The target is a cyclophilin-like domain-containing protein from Shewanella, possibly just one domain of it: MNIIVTANGKAYRFTLLDNPTAKDFYASLPLKLTLKDYANTEKIAMLEQKLTKAQAPKGTSAKRGDITYYAPWGNLALFYRDYGYADGLIPLGTLNQEMSKAMSEEFVELLSGDDLDVVFDKQP

The starting binder is a nanobody (VHH): QLQLVESGGGLVQAGGSLRLSCTASGSASYLGWFRQGPGKEREFVAVIDTDDGDTYYVDSVKGRFTISRDNAKNTLYLQMNSLKSEDTAVYYCAAKVFGKGAKDYWGKGTRVTVSS

The predicted pose of the binder on its target:
Amino acid sequence: MNIIVTANGKAYRFTLLDNPTAKDFYASLPLKLTLKDYANTEKIAMLEQKLTKAQAPKGTSAKRGDITYYAPWGNLALFYRDYGYADGLIPLGTLNQEMSKAMSEEFVELLSGDDLDVVFDKQP
Amino acid sequence: QLQLVESGGGLVQAGGSLRLSCTASGSASYLGWFRQGPGKEREFVAVIDTDDGDTYYVDSVKGRFTISRDNAKNTLYLQMNSLKSEDTAVYYCAAKVFGKGAKDYWGKGTRVTVSS
Repeated sequence: MNIIVTANGKAYRFTLLDNPTAKDFYASLPLKLTLKDYANTEKIAMLEQKLTKAQAPKGTSAKRGDITYYAPWGNLALFYRDYGYADGLIPLGTLNQEMSKAMSEEFVELLSGDDLDVVFDKQP
Repeated sequence: QLQLVESGGGLVQAGGSLRLSCTASGSASYLGWFRQGPGKEREFVAVIDTDDGDTYYVDSVKGRFTISRDNAKNTLYLQMNSLKSEDTAVYYCAAKVFGKGAKDYWGKGTRVTVSS
């Protein structure tokens, strides 16, 4: 499953994992969200509905460029720095490996800055 | 408008215990505790998912802190045992209501100071 994240008029691509939580997120698109900084490691956004926890691991670690769901507070988390293990953190996907490194770094730089308005959409 | 009122903070010696309380004026999908230590950002401590009863804790408090609720009193508790100096913080009760216009609600906080 592939998605497009539009920020500042530019489109960036993520590849979603094939797990029930990621499928639930995909089915909820499109979404308009404002990404806000948390702990100088990630940007987060509140969701209007919980995603399923079916078959989810107890937790995971996250890497720079990952998109995740934090089940304990029901929010998306997009990491611009590596983060250690967190209970209730569920992986959704990561930056598309077919994008150029320049494009990937550009989006990660946006995440590390100010609040960011984004639109999440399905990629056909 | 959901209101959250904390109580139970105070000064305690390391190794001691405190129980925090939070009275909520209405229903929420999540009820939980966050804390902010001196010079630190606010961090997640513990939560109950009120739909399925699942609880989650930050690793640093597992085995020492227990979150619970009393539905009859609409009150959330945080039992804090084996307190350490790094647990010193202002503790905030928090609630999340999902749906259109989803909102987070916060109490004013209660201070916990752990002395050696």

Numbering is sequential along each chain, rather than by an antibody scheme. The target site centres on a loop bearing Pro72 and Trp73, with Lys50, Lys53, Glu48 and Asp87 supplying charge. Binder Tyr30 and Val47 rest against that loop, while binder Asp49, Asp51, Asp52 and Asp54 pair with the two lysines. All mutations are in the binder. Every structure and binding change here is a computational prediction, not an observation.

Problem: Is the variant with Val47 to Ile and Asp49 to Thr expected to keep, gain or lose binding?

Solution: It is predicted to lose binding. Ile47 touches target Pro72 and Trp73 as valine does, but Thr49 trades salt bridges to target Lys50 and Lys53 for contact with Pro72. The missing charge is a plausible cause, though neither mutation is isolated.

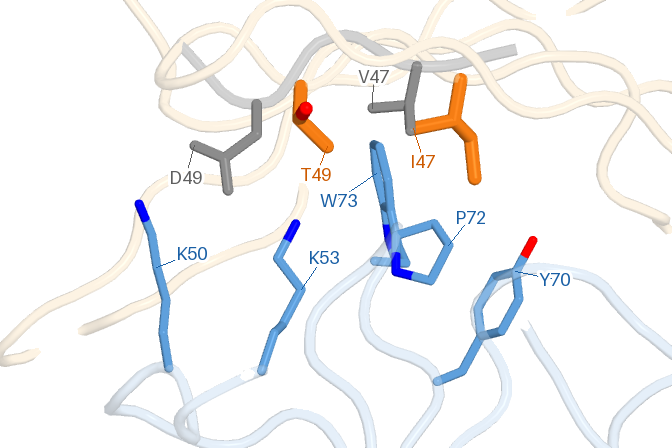
Val47 to Ile and Asp49 to Thr near target Lys50, Lys53, Pro72 and Trp73, with old side chains gray, new ones orange and target residues blue. Here and below, any dashes link polar atoms that lie close in one sampled model; the text follows the consensus of the predictions, so the two can differ.

Problem: True or false: the variant with Phe98 to Trp and Asp104 to Leu binds about as well as the start?

Solution: True, as modelled, and the start is retained. Trp98 keeps most of phenylalanine's contacts. Leu104 still touches target Met46 and Trp73 but cannot hydrogen-bond to the latter. New hydrogen bonds to target Tyr38 and Leu47 may compensate.

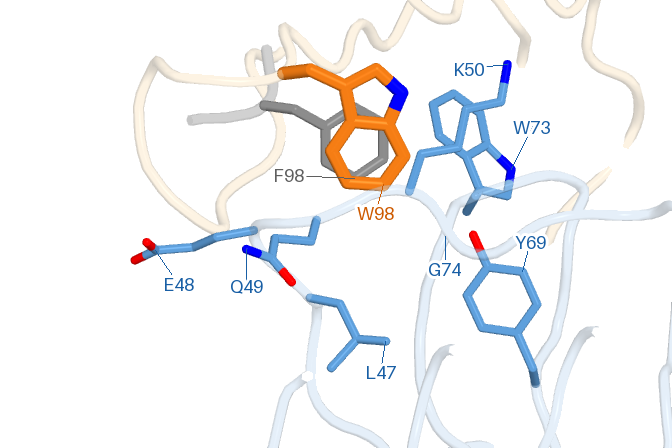
Phe98 to Trp beside target Glu48, Gln49, Lys50 and Gly74.

Problem: Any binding penalty from Tyr30 to Asn with Asp49 to Gly?

Solution: Yes, a large predicted penalty. The variant cannot be placed reliably, so its contacts are unknown. Removing both a ring against target Pro72 and Trp73 and a charge facing the target lysines probably costs too much.

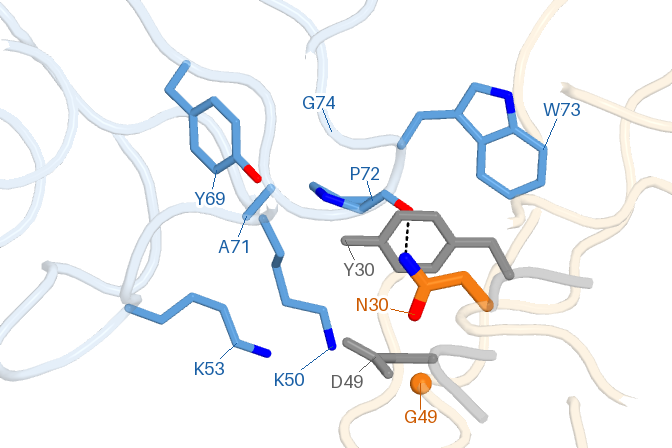
Tyr30 to Asn and Asp49 to Gly near target Lys50, Lys53, Pro72 and Trp73.

Problem: Tag the variant with Ser29 to Asn and Gly101 to Asn: better, worse or tie.

Solution: Better, by prediction, making it the best design so far. The old residues only graze target Lys50 and Glu48, and neither asparagine holds a lasting contact. Binder Tyr30 gains packing against target Ala71, and binder Ala102 against target Glu48, so the benefit may be indirect.

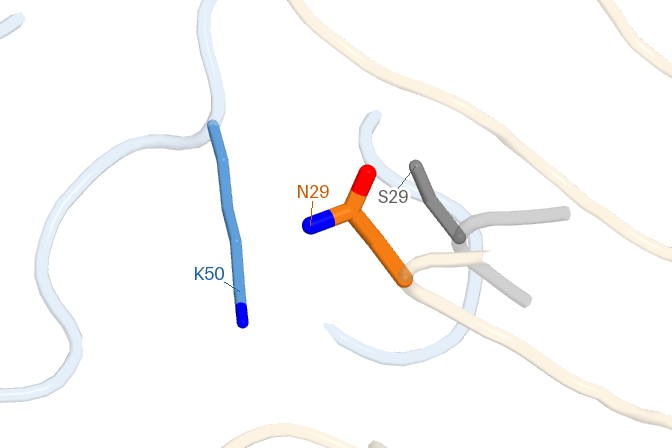
Ser29 to Asn, shown with target Lys50.

Problem: Would Tyr30 to Arg help or hurt the interaction?

Solution: It is predicted to help, and is carried forward. Arginine preserves tyrosine's packing against target Pro72 and Trp73 and its hydrogen bond to the Ala71 backbone, and adds one to the Pro72 backbone. Its branched, hydrogen-donating tip suits backbone carbonyls, which may outweigh the lost salt bridge between binder Asp49 and target Lys50.

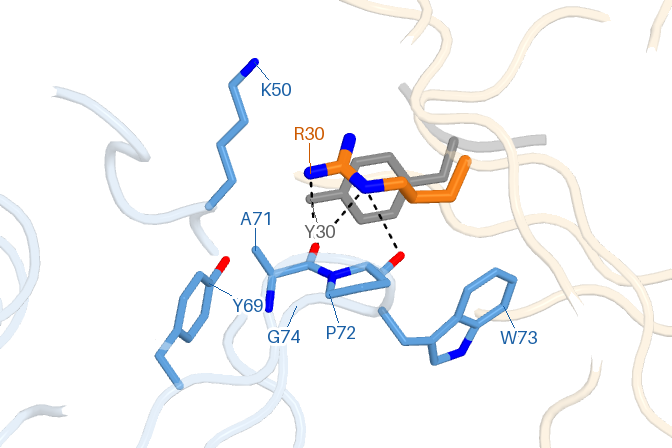
Tyr30 to Arg beside target Ala71, Pro72 and Trp73.

Problem: Should we expect Asp51 to Asn to keep, gain or lose binding?

Solution: Expect a large loss. Aspartate forms a salt bridge with target Lys50, whereas the variant has no dependable modelled position. Asparagine is similar in size but neutral, which points to charge as the requirement.

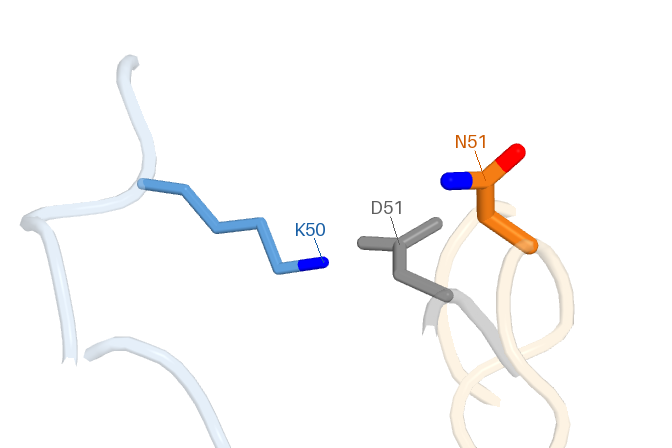
Asp51 to Asn, shown with target Lys50.

Problem: Claim: the variant with Asp52 to Asn and Tyr56 to Lys binds about as well as the best design so far. True or false?

Solution: False; predicted binding is far worse, and the new contacts are uncertain. Both old residues bond to target Lys53, and Tyr56 also lies against target Pro72, Asp87 and Gly88. Removing an acid while adding a positive charge probably makes Lys53 an unwelcome neighbour.

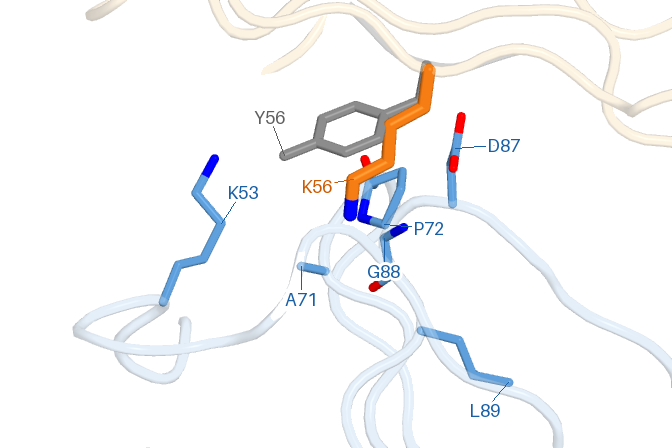
Tyr56 to Lys, overlaid on the earlier design's pose, near target Lys53, Pro72 and Asp87.

Problem: Is there a penalty for Arg30 to Phe with Ala102 to Lys?

Solution: Yes, a heavy computed one. Phe30 packs broadly but loses the hydrogen bonds to target Ala71 and Pro72. Lys102 turns simple contact with target Glu48 into a salt bridge, while binder Gly99 loses its backbone bond to that residue. The lost bonds may matter more than the added contacts.

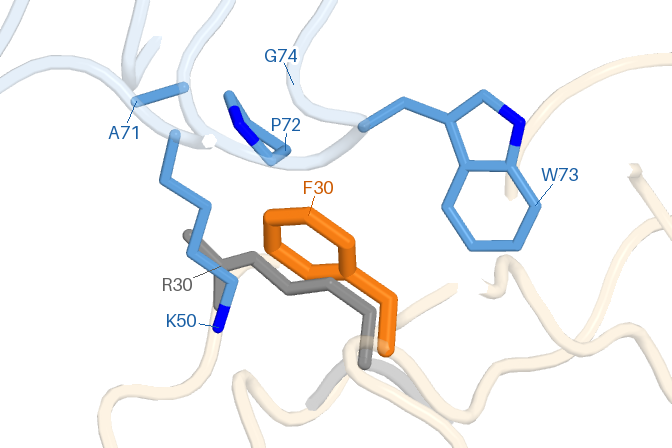
Arg30 to Phe beside target Lys50, Ala71, Pro72 and Trp73.

Problem: Better, worse or tie: which describes Asp54 to Tyr?

Solution: Worse, by a wide predicted margin, with no trustworthy arrangement of the complex. A bulky neutral ring cannot replace aspartate's salt bridge to target Lys53, which likely explains the drop.

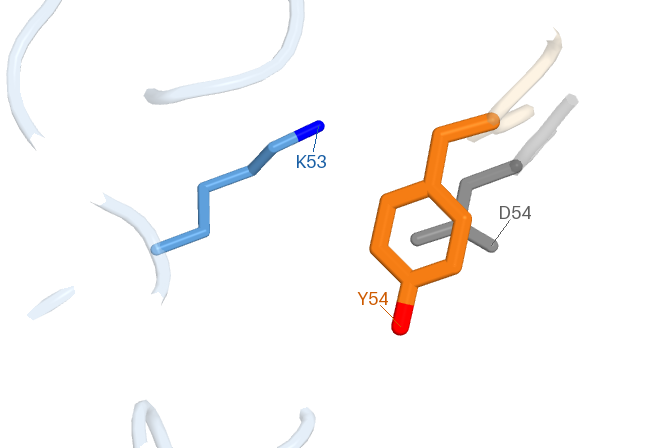
Asp54 to Tyr, shown with target Lys53.

Problem: Would Asp51 to Ser with Asp104 to Phe help or hurt?

Solution: Hurt, and badly, in the prediction. Ser51 reduces the salt bridge with target Lys50 to a hydrogen bond. Phe104 touches target Met46 and Trp73 but loses the hydrogen bond to Trp73. The earlier Asn51 variant makes the lost charge at 51 a suspect, without clearing Phe104.

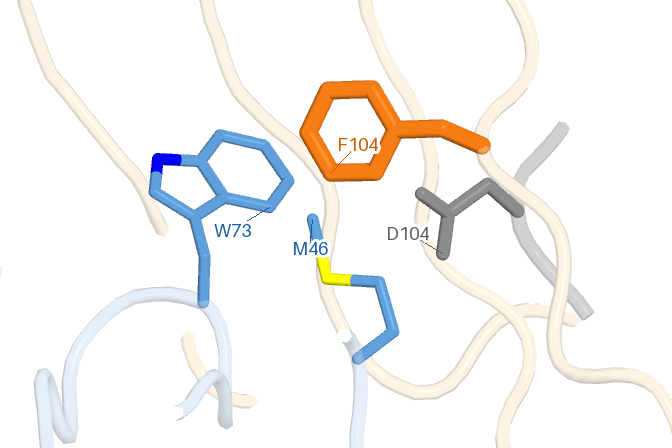
Asp104 to Phe beside target Met46 and Trp73.

Problem: With Asn29 to Ser and Ala102 to Ser, is binding likely to hold, rise or fall?

Solution: It is predicted to rise, and this becomes the best design so far. Position 29, serine again, still has no stable target contact, and Ser102 touches target Glu48 as alanine does. Binder Thr55 gains a backbone hydrogen bond with target Lys58, but the mutated residues' own contacts do not explain the gain.

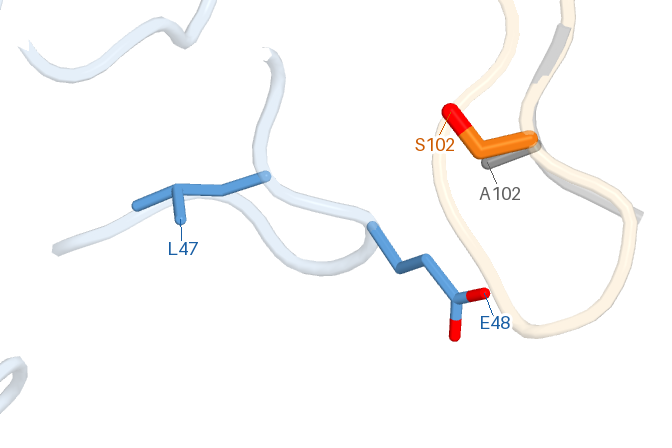
Ala102 to Ser near target Leu47 and Glu48.

Problem: True or false: Arg30 to Leu with Lys100 to Arg leaves binding about equal?

Solution: False; modelled binding is worse. Leu30 avoids arginine's closeness to the positive target Lys50, but touches only Trp73 and makes no hydrogen bonds to the loop. Either residue at 100 merely brushes target Glu48, so position 30 seems the likelier cause.

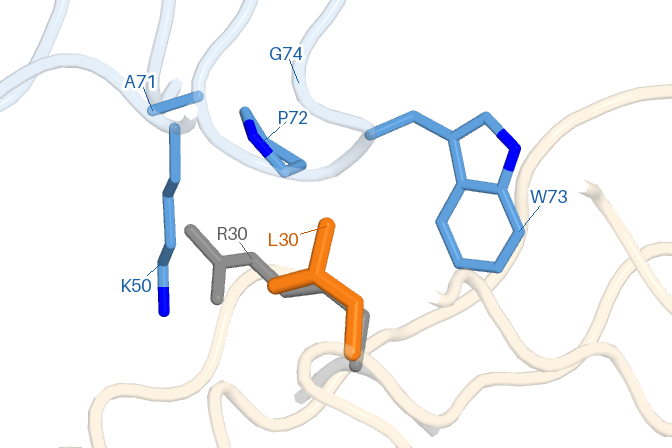
Arg30 to Leu near target Lys50, Ala71, Pro72 and Trp73.

Problem: Does Asp49 to Glu carry any binding penalty?

Solution: Yes, a large one is predicted, although both acids pair with target Lys53. Binder Phe44 loses contact with target Tyr70 and Pro72, and binder Thr55 loses its bond to target Lys58. The longer side chain may nudge the binder out of position.

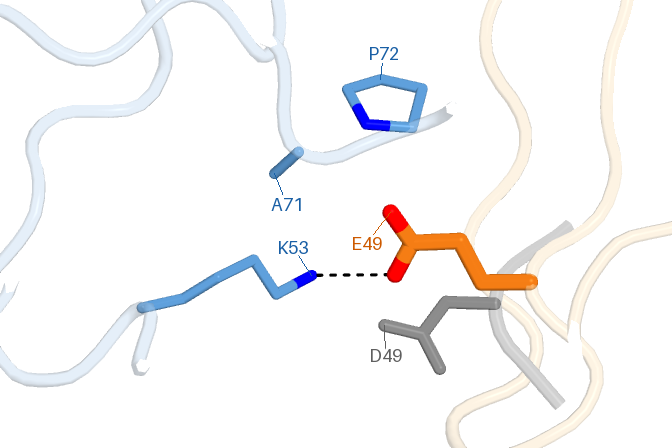
Asp49 to Glu near target Lys53, Ala71 and Pro72.

Problem: Label the variant with Arg30 to Met and Gly99 to Leu as better, worse or tied.

Solution: Far worse, as computed. Met30 lies against target Lys50, Pro72 and Trp73 without arginine's hydrogen bonds. Leu99 loses glycine's backbone bond to target Glu48, perhaps because that bond needs glycine's flexibility. Either mutation could be responsible.

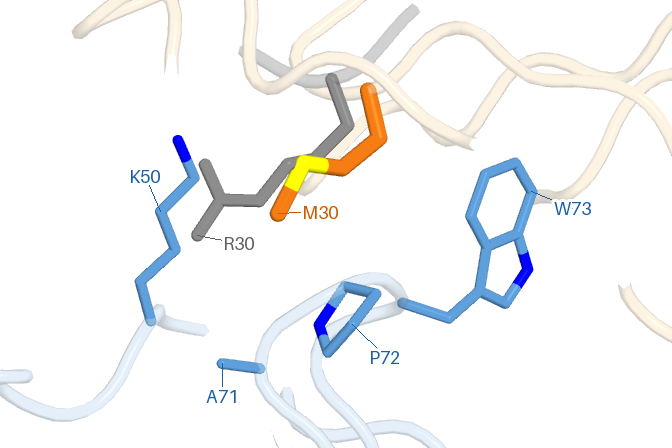
Arg30 to Met beside target Lys50, Pro72 and Trp73.

Problem: Do Lys96 to Arg and Ser102 to Ala together help or hurt?

Solution: They are expected to hurt. Both positions keep their contacts and also reach target Met46, and Arg96 adds a hydrogen bond to the target Trp73 backbone. Yet binder Phe44 leaves target Tyr70 and Pro72, and binder Thr55 releases target Lys58, which may outweigh the local gains.

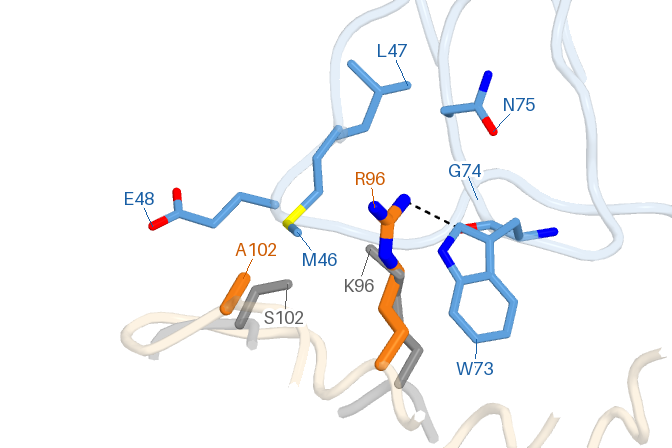
Lys96 to Arg and Ser102 to Ala near target Met46, Glu48 and Trp73.

Problem: Is the Thr55 to Asp variant expected to keep, gain or lose binding?

Solution: A loss is expected. Threonine's backbone hydrogen bond with target Lys58 disappears, and aspartate finds no lasting partner. Extra negative charge apparently does little without a well-placed counterpart.

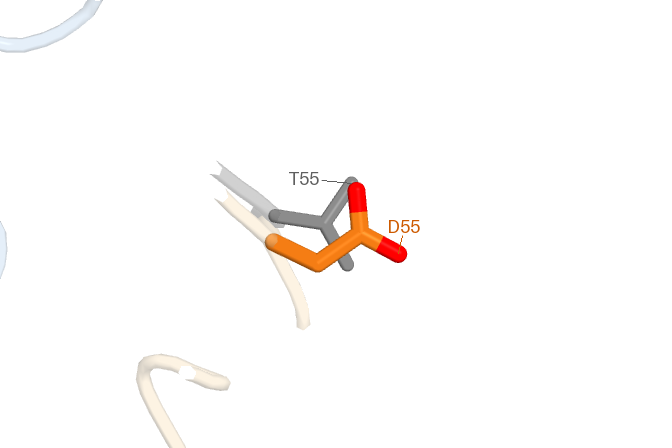
Thr55 to Asp, with no target residue near enough to draw.

The best design overall carries Tyr30 to Arg, Gly101 to Asn and Ala102 to Ser, and is predicted to bind far better than the start: QLQLVESGGGLVQAGGSLRLSCTASGSASRLGWFRQGPGKEREFVAVIDTDDGDTYYVDSVKGRFTISRDNAKNTLYLQMNSLKSEDTAVYYCAAKVFGKNSKDYWGKGTRVTVSS

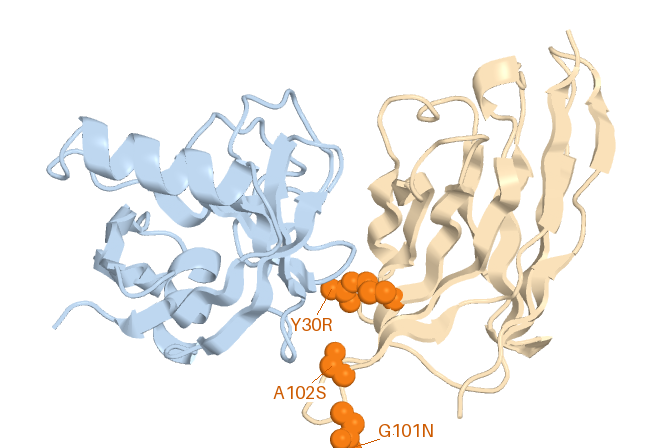
The final complex, with the target pale blue, the binder pale orange and side chains that differ from the start as orange spheres.

Against this target, the predictions favor aspartates at binder positions 49, 52 and 54 facing target Lys53, and at 51 facing target Lys50. They favor arginine at binder position 30, apparently because it both packs against the target's Ala71 to Trp73 loop and hydrogen-bonds to its backbone. Binder Phe34, Phe44, Val47, Tyr56, Ala94 and Lys96 provide aromatic and aliphatic surface around target Pro72 and Trp73. Near target Glu48, the preferred design has the small binder residues Gly99 and Ser102, though neither is tested alone. Binder positions 98 and 104 tolerate tryptophan and leucine as a pair.

The predictions argue against neutralizing the aspartate cluster, lengthening Asp49 or adding an acid at 55. They also caution against hydrophobic replacements for Arg30, though these appear only alongside other mutations, and against gaining local contacts at the expense of existing backbone hydrogen bonds.